Substitutions in an antibody Fv against a metallopeptidase family protein

The target is a metallopeptidase family protein from the Terrabacteria group.

Target sequence: MFSPSQITLDDFQELVEEALLTLPDEISSVMDNVAVTVAEHPSAAQRRAVRLKPGQALYGLYQGVPLTRRATNYGMVPPDRITIFMYPMVYNHHTPEAIRRQVRRTVLHEIGHHFGMDEDHLRRLGY

Starting Fv, numbered sequentially along each chain: VH: EVQLVESGGGLVQPGGSLRLSCAASGYTFSSYAMNWVRQAPGKGLEWVGMITPLVNRTRYNQKFKDRFTISVDKSKNTLYLQMNSLRAEDTAVYYCARGKVDDDDIVSDYWGQGTLVTVSS VL: DIQMTQSPSSLSASVGDRVTITCRASKTINNYLAWYQQKPGKAPKLLIYSASSLYSGVPSRFSGSGSGTDFTLTISSLQPEDFATYYCQQSDSRPFTFGQGTKVEIK

Co-folded model of the target and the binder:
């Protein structure tokens, strides 16, 4: 058990990496071209991009053009990325196991929506 | 059938450089970590470092950090170990090993056959 | 670094014997301990992970026990194919150190 003040960003990065290594092979394969980063909090721009309401936690954010809508000039856009937010996550989840589970859920949800996977597809992947 | 095949070993003079390769097949490369482990002739195993290809992050045994660099080419499912400023004590068989996470723990569940590096004057 | 000390360094035993190999960590590693088998000229193979969990395909005569600092690998009935060197490895903290090895010879 730990509180948000007891975890460093480096500690959180390790938990994220452990969670990513438990993802279904189908998801891991599509993430080959996706950068994964961590941050302490969503930026103001990121909060506006998802229209985050007061009191609403944002655990992660995928930034990029969905593959289902990409034009032929894909290589001329910024690399896609997922950012996982530490403080929203550790404020609401207080064990390493709970954090890893929430990271896994967050990544599956963000990746699933980006690649056009519906909720039935995600459930078949074990989510 | 998971396969890991190391290559690039050979004879090199002290102070020299060498790059080892580990070609992986039979599994989803990005779902696992990858380790380098070495074994000097007649000696035990020594962990060199690891990489998590999905996030391209490396971790090193600190004794090698300034001389050895681990990298991957995800398009080729290949792990690399760049070794610089080699010394006689770096003479060893170098293994790559697949790292599987199982509840907080990471274990090397598949190993390559190894490639021999000999550093000799 | 966490030092891993195996005992004994070598042993000889007959087919059918119960063999016990110990591994001691210089500080607690909870249950983050794996055992590997290595035959001459071959790569190591995973036997036991998380101190006591048997890896898939490993014969049930192999078992692991312990937690904290003291761990044991047991072969309940030694077979001719168990001639090998056995290594423990901790995965609690980097660098993930190995014990020095225990050579098991069949007599």
């Amino acid at each position: 058990m730990f509180s948000p003040s007891q975890i460093t960003l480096d500690d959180f990065q390790e938990l994220v990496e452990e969670a990513l290594l438990t993802l279904p092979d189908e998801i891991s394969s599509v993430m080959d071209n996706v950068a994964v980063t961590v941050a302490e909090h969503p930026s103001a721009a990121q909060r506006r991009a998802v229209r985050l309401k007061p009191g609403q936690a944002l655990y992660g954010l995928y930034q990029g053009v969905p593959l289902t809508r990409r034009a032929t000039n894909y290589g001329m856009v910024p690399p896609d990325r997922i950012t996982i937010f530490m403080y929203p996550m550790v404020y609401n989840h207080h064990t390493p196991e709970a954090i890893r589970r929430q990271v896994r859920r967050t990544v599956l949800h963000e990746i699933g929506h980006h690649f056009g996977m519906d909720e039935d597809h995600l459930r078949r992947l074990g989510y | 059938e998971v396969q890991l095949v190391e290559s690039g070993g050979g004879l090199v003079q002290p102070g020299g450089s060498l790059r080892l390769s580990c070609a992986a097949s039979g599994y989803t490369f990005s779902s696992y970590a990858m380790n380098w482990v070495r074994q000097a002739p007649g000696k035990g195993l020594e962990w060199v470092g690891m990489i998590t290809p999905l996030v391209n992050r490396t971790r090193y045994n600190q004794k090698f950090k300034d001389r050895f660099t681990i990298s991957v080419d995800k398009s080729k499912n290949t792990l690399y170990l760049q070794m610089n400023s080699l010394r006689a004590e770096d003479t060893a068989v170098y293994y790559c090993a697949r790292g599987k996470v199982d509840d907080d723990d990471i274990v090397s569940d598949y190993w390559g056959q190894g490639t021999l590096v000999t550093v000799s004057s | 670094d966490i030092q891993m000390t195996q005992s004994p360094s070598s042993l000889s035993a007959s087919v059918g014997d119960r063999v016990t190999i110990t591994c001691r960590a210089s500080k607690t590693i909870n249950n983050y301990l794996a055992w590997y088998q290595q035959k001459p000229g071959k790569a190591p193979k995973l036997l036991i992970y998380s101190a006591s969990s048997l890896y898939s395909g490993v014969p049930s005569r192999f078992s692991g026990s312990g937690s904290g600092t003291d761990f044991t690998l047991t072969i309940s009935s030694l077979q001719p194919e168990d001639f090998a060197t056995y290594y423990c490895q901790q995965s609690d903290s980097r660098p993930f150190t190995f014990g020095q090895g225990t050579k098991v010879e069949i007599k």

All structures and outcomes reported here are computed predictions, and none has been verified by measurement.

Design 1 introduces heavy D104H into the starting Fv, and predicted binding is stronger. The aspartate forms a salt bridge with target R100, whereas the histidine lies against target E18 and hydrogen-bonds to it. Neighboring heavy D103 takes over the bridge to R100, although it also comes close to the like charge of target E97. The gain probably comes from engaging an acidic residue that aspartate would repel. This design becomes the reference, on which further substitutions are made and against which they are compared.

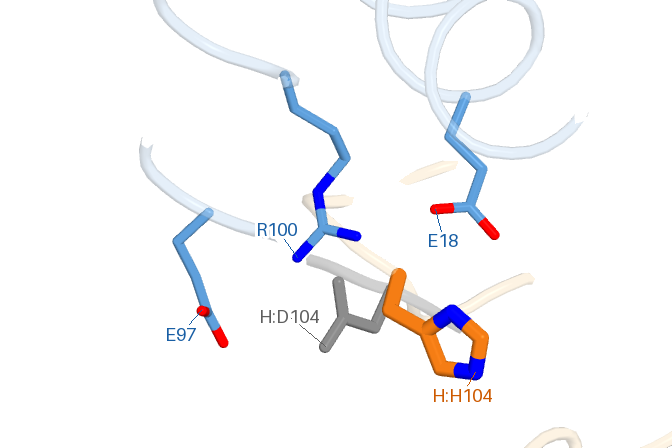
Heavy D104H with target E18, E97 and R100, showing the old side chain in gray, the new one in orange and target residues in blue. The close-ups each come from a single predicted structure, whose polar contacts are dashed; the discussion ignores those that don't recur across predictions.

Design 2 combines heavy A33Y, L54F and R59E, and the calculation strongly disfavors it. In the reference, heavy A33 grazes target L21, heavy L54 rests on target L20 and M31, and heavy R59 pairs with target E14. The variant cannot be placed reliably, so its contacts are unknown. Crowding by the aromatic rings and repulsion between the new glutamate and E14 are both plausible causes. The reference is unchanged.

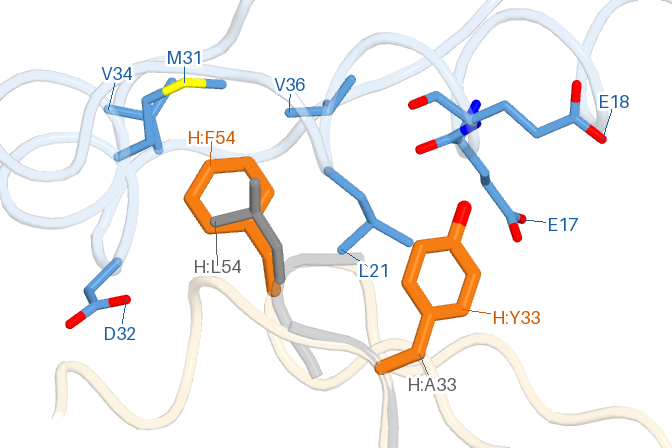
Heavy L54F and A33Y overlaid on the reference pose, with target E17, E18, L21, M31, D32, V34 and V36.

Design 3 pairs heavy D103N with light R94K, and the predicted effect is positive. The neutral asparagine gives up the salt bridge to target R100 and only brushes that residue and target E18, but the repulsive approach to target E97 is gone. The lysine preserves the arginine's salt bridge to target E14. Relief of repulsion is a reasonable explanation, though neither substitution is tested alone. Both are carried into the new reference.

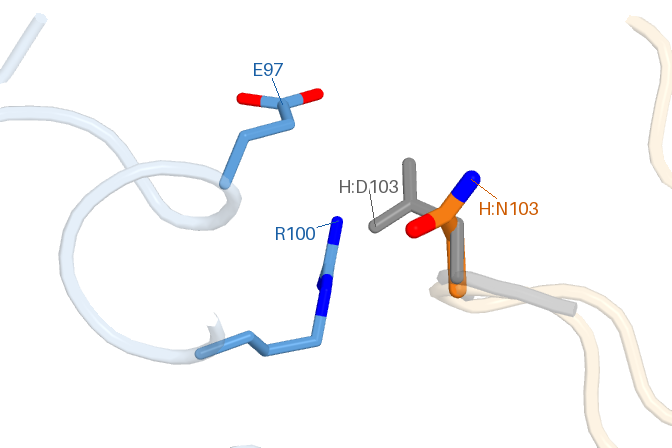
Heavy D103N with target E97 and R100.

Design 4 carries heavy A33T and L54F, and predicted binding is weaker. Threonine, like alanine, makes only marginal contact with target L21. Phenylalanine keeps the leucine's contacts with target L20 and M31 and also reaches L23, while heavy S30 loses its packing against target S28. The added bulk may unsettle neighboring contacts, but the cost cannot be assigned to either substitution. Neither is kept.

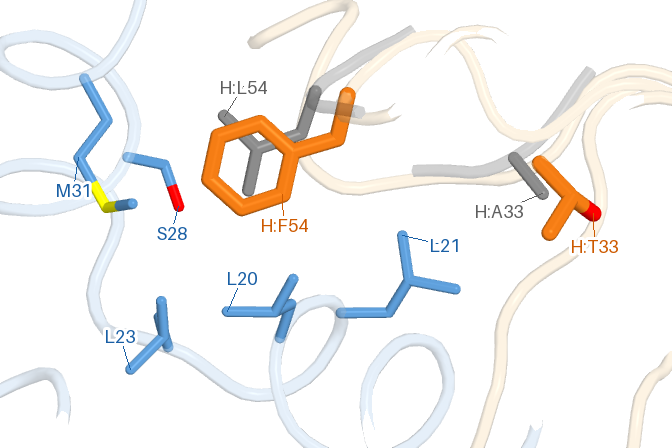
Heavy L54F and A33T with target L20, L21, L23, S28 and M31.

Design 5, with heavy T28V, V55I and T58A, is favored by the calculation. Valine extends the packing at position 28 from target D25 to S28 and S29. Isoleucine retains target E17 and V36 and adds L20, while position 58 has no persistent target contact before or after. Elsewhere, heavy A33 settles against target L21, and heavy K74 gains a hydrogen bond to the target M31 backbone and packing against D32. Heavy T52 loses a hydrogen bond to target E17. Fuller nonpolar packing probably outweighs that loss, although individual contributions are unresolved. This design becomes the reference.

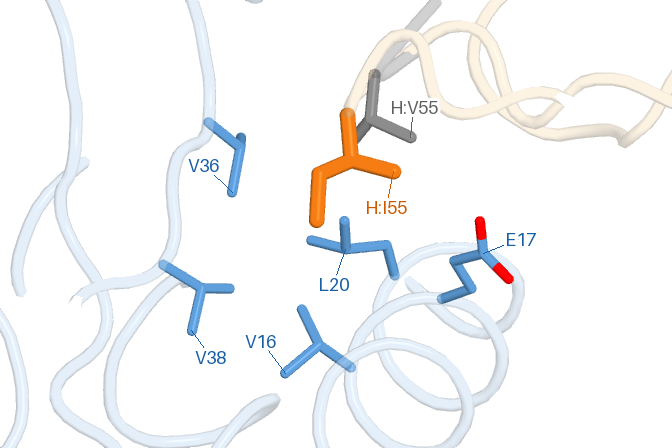
Heavy V55I with target V16, E17, L20, V36 and V38.

Design 6 makes the single substitution heavy Y32R, with a negative predicted effect. Both side chains only skim target L21, and the differences appear next door: heavy S30 loses its packing against target S28 and its hydrogen bond to D32, and heavy S31 loses its hydrogen bond to target S28. The tyrosine may therefore help hold CDR-H1 in shape. It is retained.

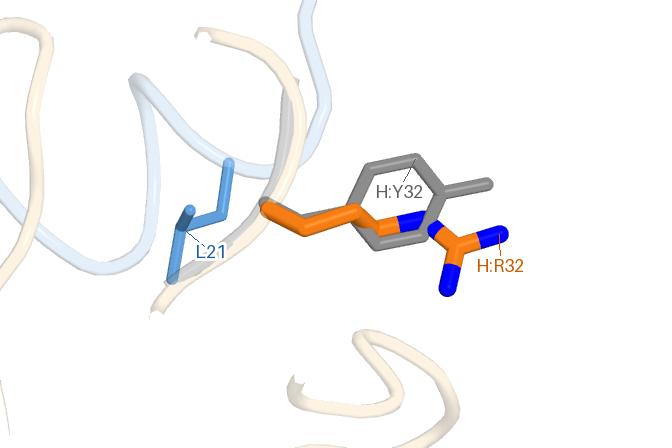
Heavy Y32R with target L21.

Design 7 introduces heavy I55E, and predicted binding is much weaker. The isoleucine sits against target E17, L20 and V36, but the model finds no dependable arrangement for the glutamate variant. A carboxylate here would presumably be partly buried among nonpolar groups and repelled by E17. The reference keeps isoleucine.

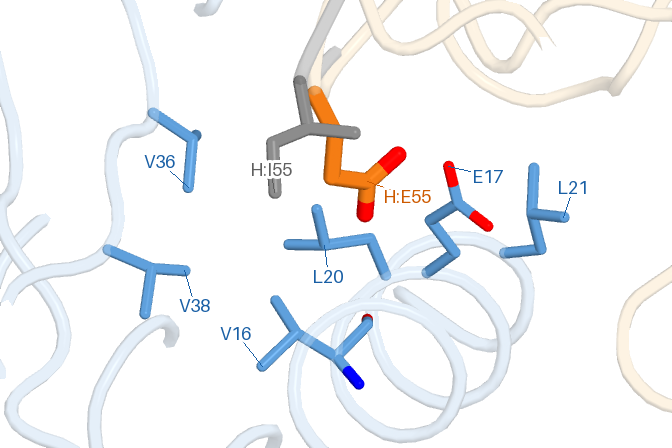
Heavy I55E overlaid on the reference pose, with target V16, E17, L20, L21, V36 and V38.

In design 8, heavy L54G has a large negative predicted effect. The leucine's packing against target L20 and M31 gives way to faint contact with L20 and V36. Heavy I55 also loses target L20, and heavy S30 loses its packing against target S28 while gaining a backbone hydrogen bond to D32. Removing the side chain likely leaves the hydrophobic patch uncovered and may loosen CDR-H2. The substitution is dropped.

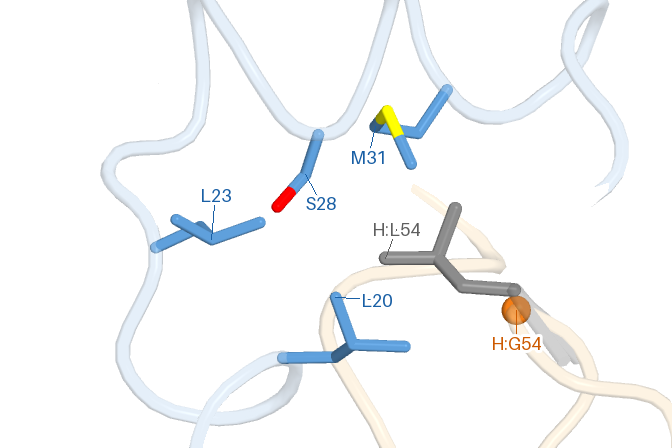
Heavy L54G with target L20, L23, S28 and M31.

Design 9 combines heavy T52R and R57K and is strongly disfavored by the calculation. In the reference, the threonine fits against target E17 and L21, while the arginine forms salt bridges with target D10 and E17 and lies along Q13 and E17. No trustworthy pose emerges for the variant. Arginine may be too large for position 52, or lysine may fail to span the acidic residues from position 57. The reference stands.

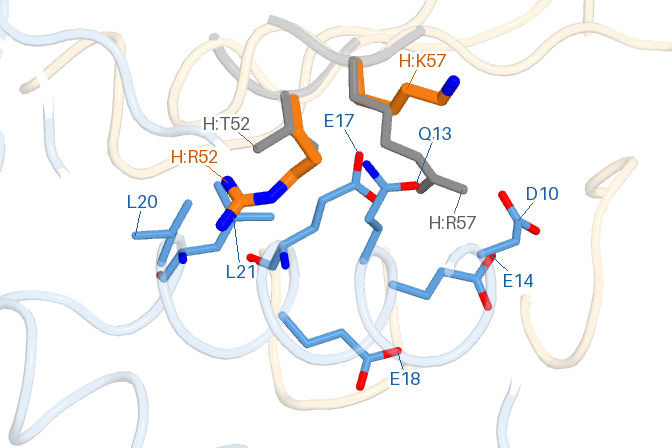
Heavy R57K and T52R overlaid on the reference pose, with target D10, Q13, E14, E17, E18, L20 and L21.

With heavy S30E, design 10 shows far weaker predicted binding. Serine contacts target S28 and hydrogen-bonds to target D32. Glutamate lies against both, but replaces that hydrogen bond with a close approach of negative charges, the likely source of the penalty. Farther away, heavy R57 gains a salt bridge to target E14, and heavy H104 loses its hydrogen bond to target E18. Serine stays.

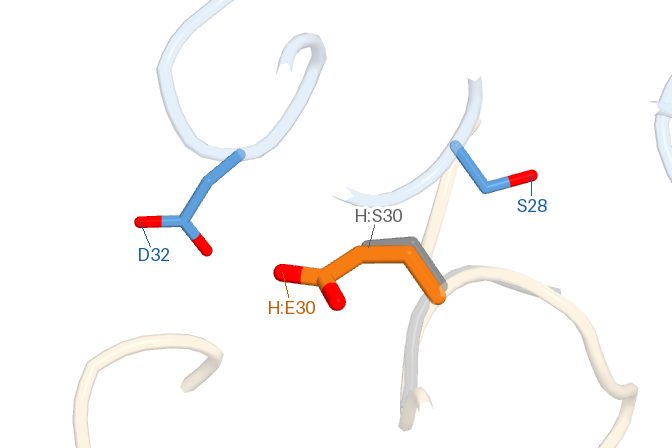
Heavy S30E with target S28 and D32.

Design 11 carries heavy S31A, and the predicted effect is strongly negative. The serine hydrogen-bonds to target D25 and S28, whereas alanine makes only glancing contact with these and L21. Heavy I55 and R57 also lose packing against target E17, and heavy R59 loses its bridge to target D10. New contacts from heavy T52 to target E17 and heavy H104 to target R100 do not compensate. The hydroxyl appears to help seat the Fv, and serine is kept.

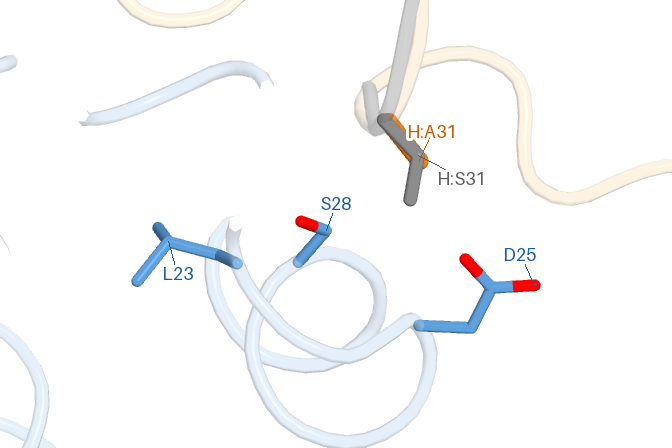
Heavy S31A with target L23, D25 and S28.

Design 12 introduces heavy R57W, which the calculation disfavors by a wide margin. Tryptophan still lies against target Q13 and E17 but cannot form the arginine's salt bridges to D10 and E17. The Fv shifts on the target, and heavy R59 loses its bridge to target D10 while heavy K74 loses its hydrogen bond to the target M31 backbone. Packing alone seems insufficient on this acidic helix. The reference is unchanged.

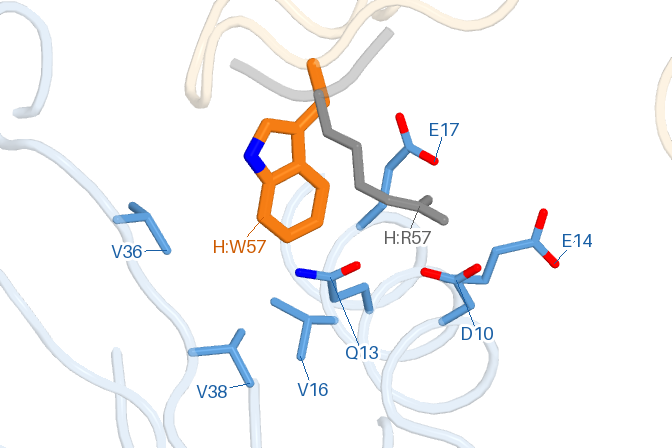
Heavy R57W with target D10, Q13, E14, V16, E17, V36 and V38.

Design 13 pairs heavy S31G with R59Y, and predicted binding is much weaker. Glycine lacks the serine's hydrogen bonds to target D25 and S28. Tyrosine trades salt bridges to target D10 and E14 for packing against E14 and E17 and a hydrogen bond to E17. Among other rearrangements, heavy R57 loses its bridge to target E17 and gains a hydrogen bond to Q13. Design 11 suggests that losing the serine could suffice, so the tyrosine's own effect is uncertain. Neither substitution is kept.

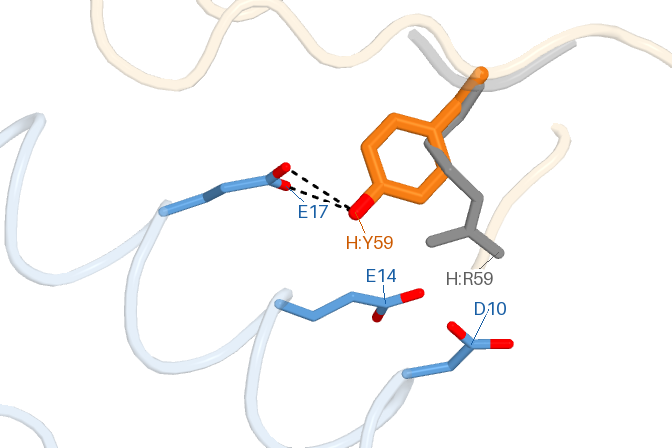
Heavy R59Y with target D10, E14 and E17.

Design 14 combines heavy S31K, T52S and L54A, with a large negative predicted effect. Lysine replaces the hydrogen bonds to target D25 and S28 with a salt bridge to D25. Serine at position 52 hydrogen-bonds to target E17 but gives up L21, and alanine keeps target L20 but not M31. Heavy S30 moves its packing from target S28 to M31 and D32, and heavy A33 loses its packing against target L21. The result is consistent with designs 8 and 11, although no single cause is isolated. The reference stands.

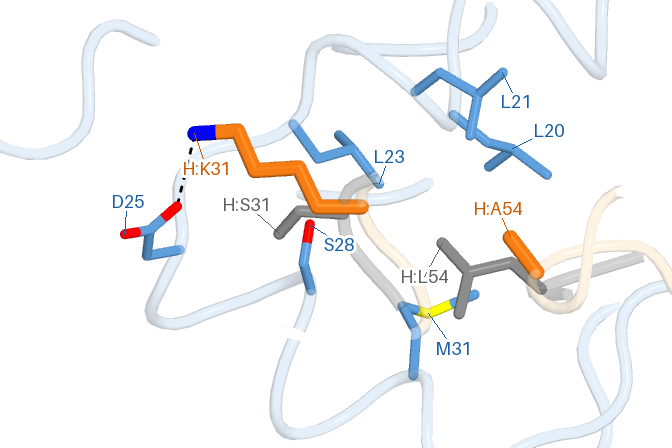
Heavy S31K and L54A with target L20, L21, L23, D25, S28 and M31.

The best design overall is design 5, which carries heavy T28V, V55I, T58A, D103N and D104H together with light R94K. Its predicted binding is far stronger than that of the starting Fv, and its interface is modelled with confidence.

Final Fv: VH: EVQLVESGGGLVQPGGSLRLSCAASGYVFSSYAMNWVRQAPGKGLEWVGMITPLINRARYNQKFKDRFTISVDKSKNTLYLQMNSLRAEDTAVYYCARGKVDNHDIVSDYWGQGTLVTVSS VL: DIQMTQSPSSLSASVGDRVTITCRASKTINNYLAWYQQKPGKAPKLLIYSASSLYSGVPSRFSGSGSGTDFTLTISSLQPEDFATYYCQQSDSKPFTFGQGTKVEIK

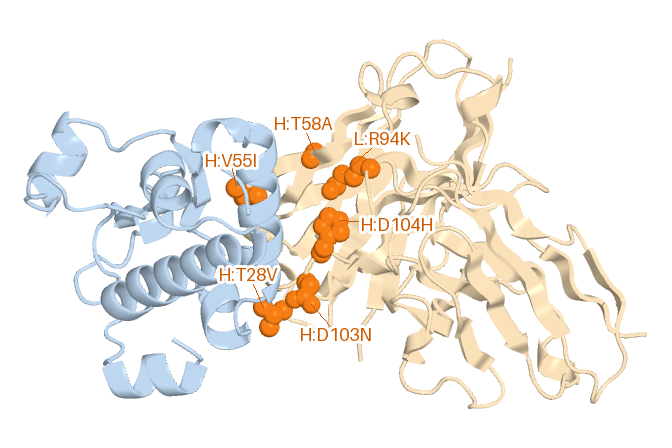
The whole final complex, with the target in pale blue, the Fv in pale orange and side chains that differ from the start as orange spheres.

Against this target, the predictions favor positive or hydrogen-bonding side chains along the acidic helix: heavy R57 and R59 and light K94 facing target D10, E14 and E17, and heavy H104 facing target E18. The hydrophobic patch of target L20, L21, M31 and V36 is best served by aliphatic residues, chiefly heavy L54 and I55, supported by heavy A33, T52 and V101. Around target D25, S28 and D32, the predictions favor small hydrogen-bonding serines at heavy 30 and 31, flanked by heavy V28 and Y32, with heavy K74 reaching the nearby target backbone.

The calculation disfavors glutamate at heavy 30 or 55, removing the side chain at heavy 54, losing the hydroxyl at heavy 31, arginine at heavy 32 and tryptophan at heavy 57. Larger residues at heavy 33, 52 and 54 also appear only in disfavored designs, but always in combination, so the case against each is less certain.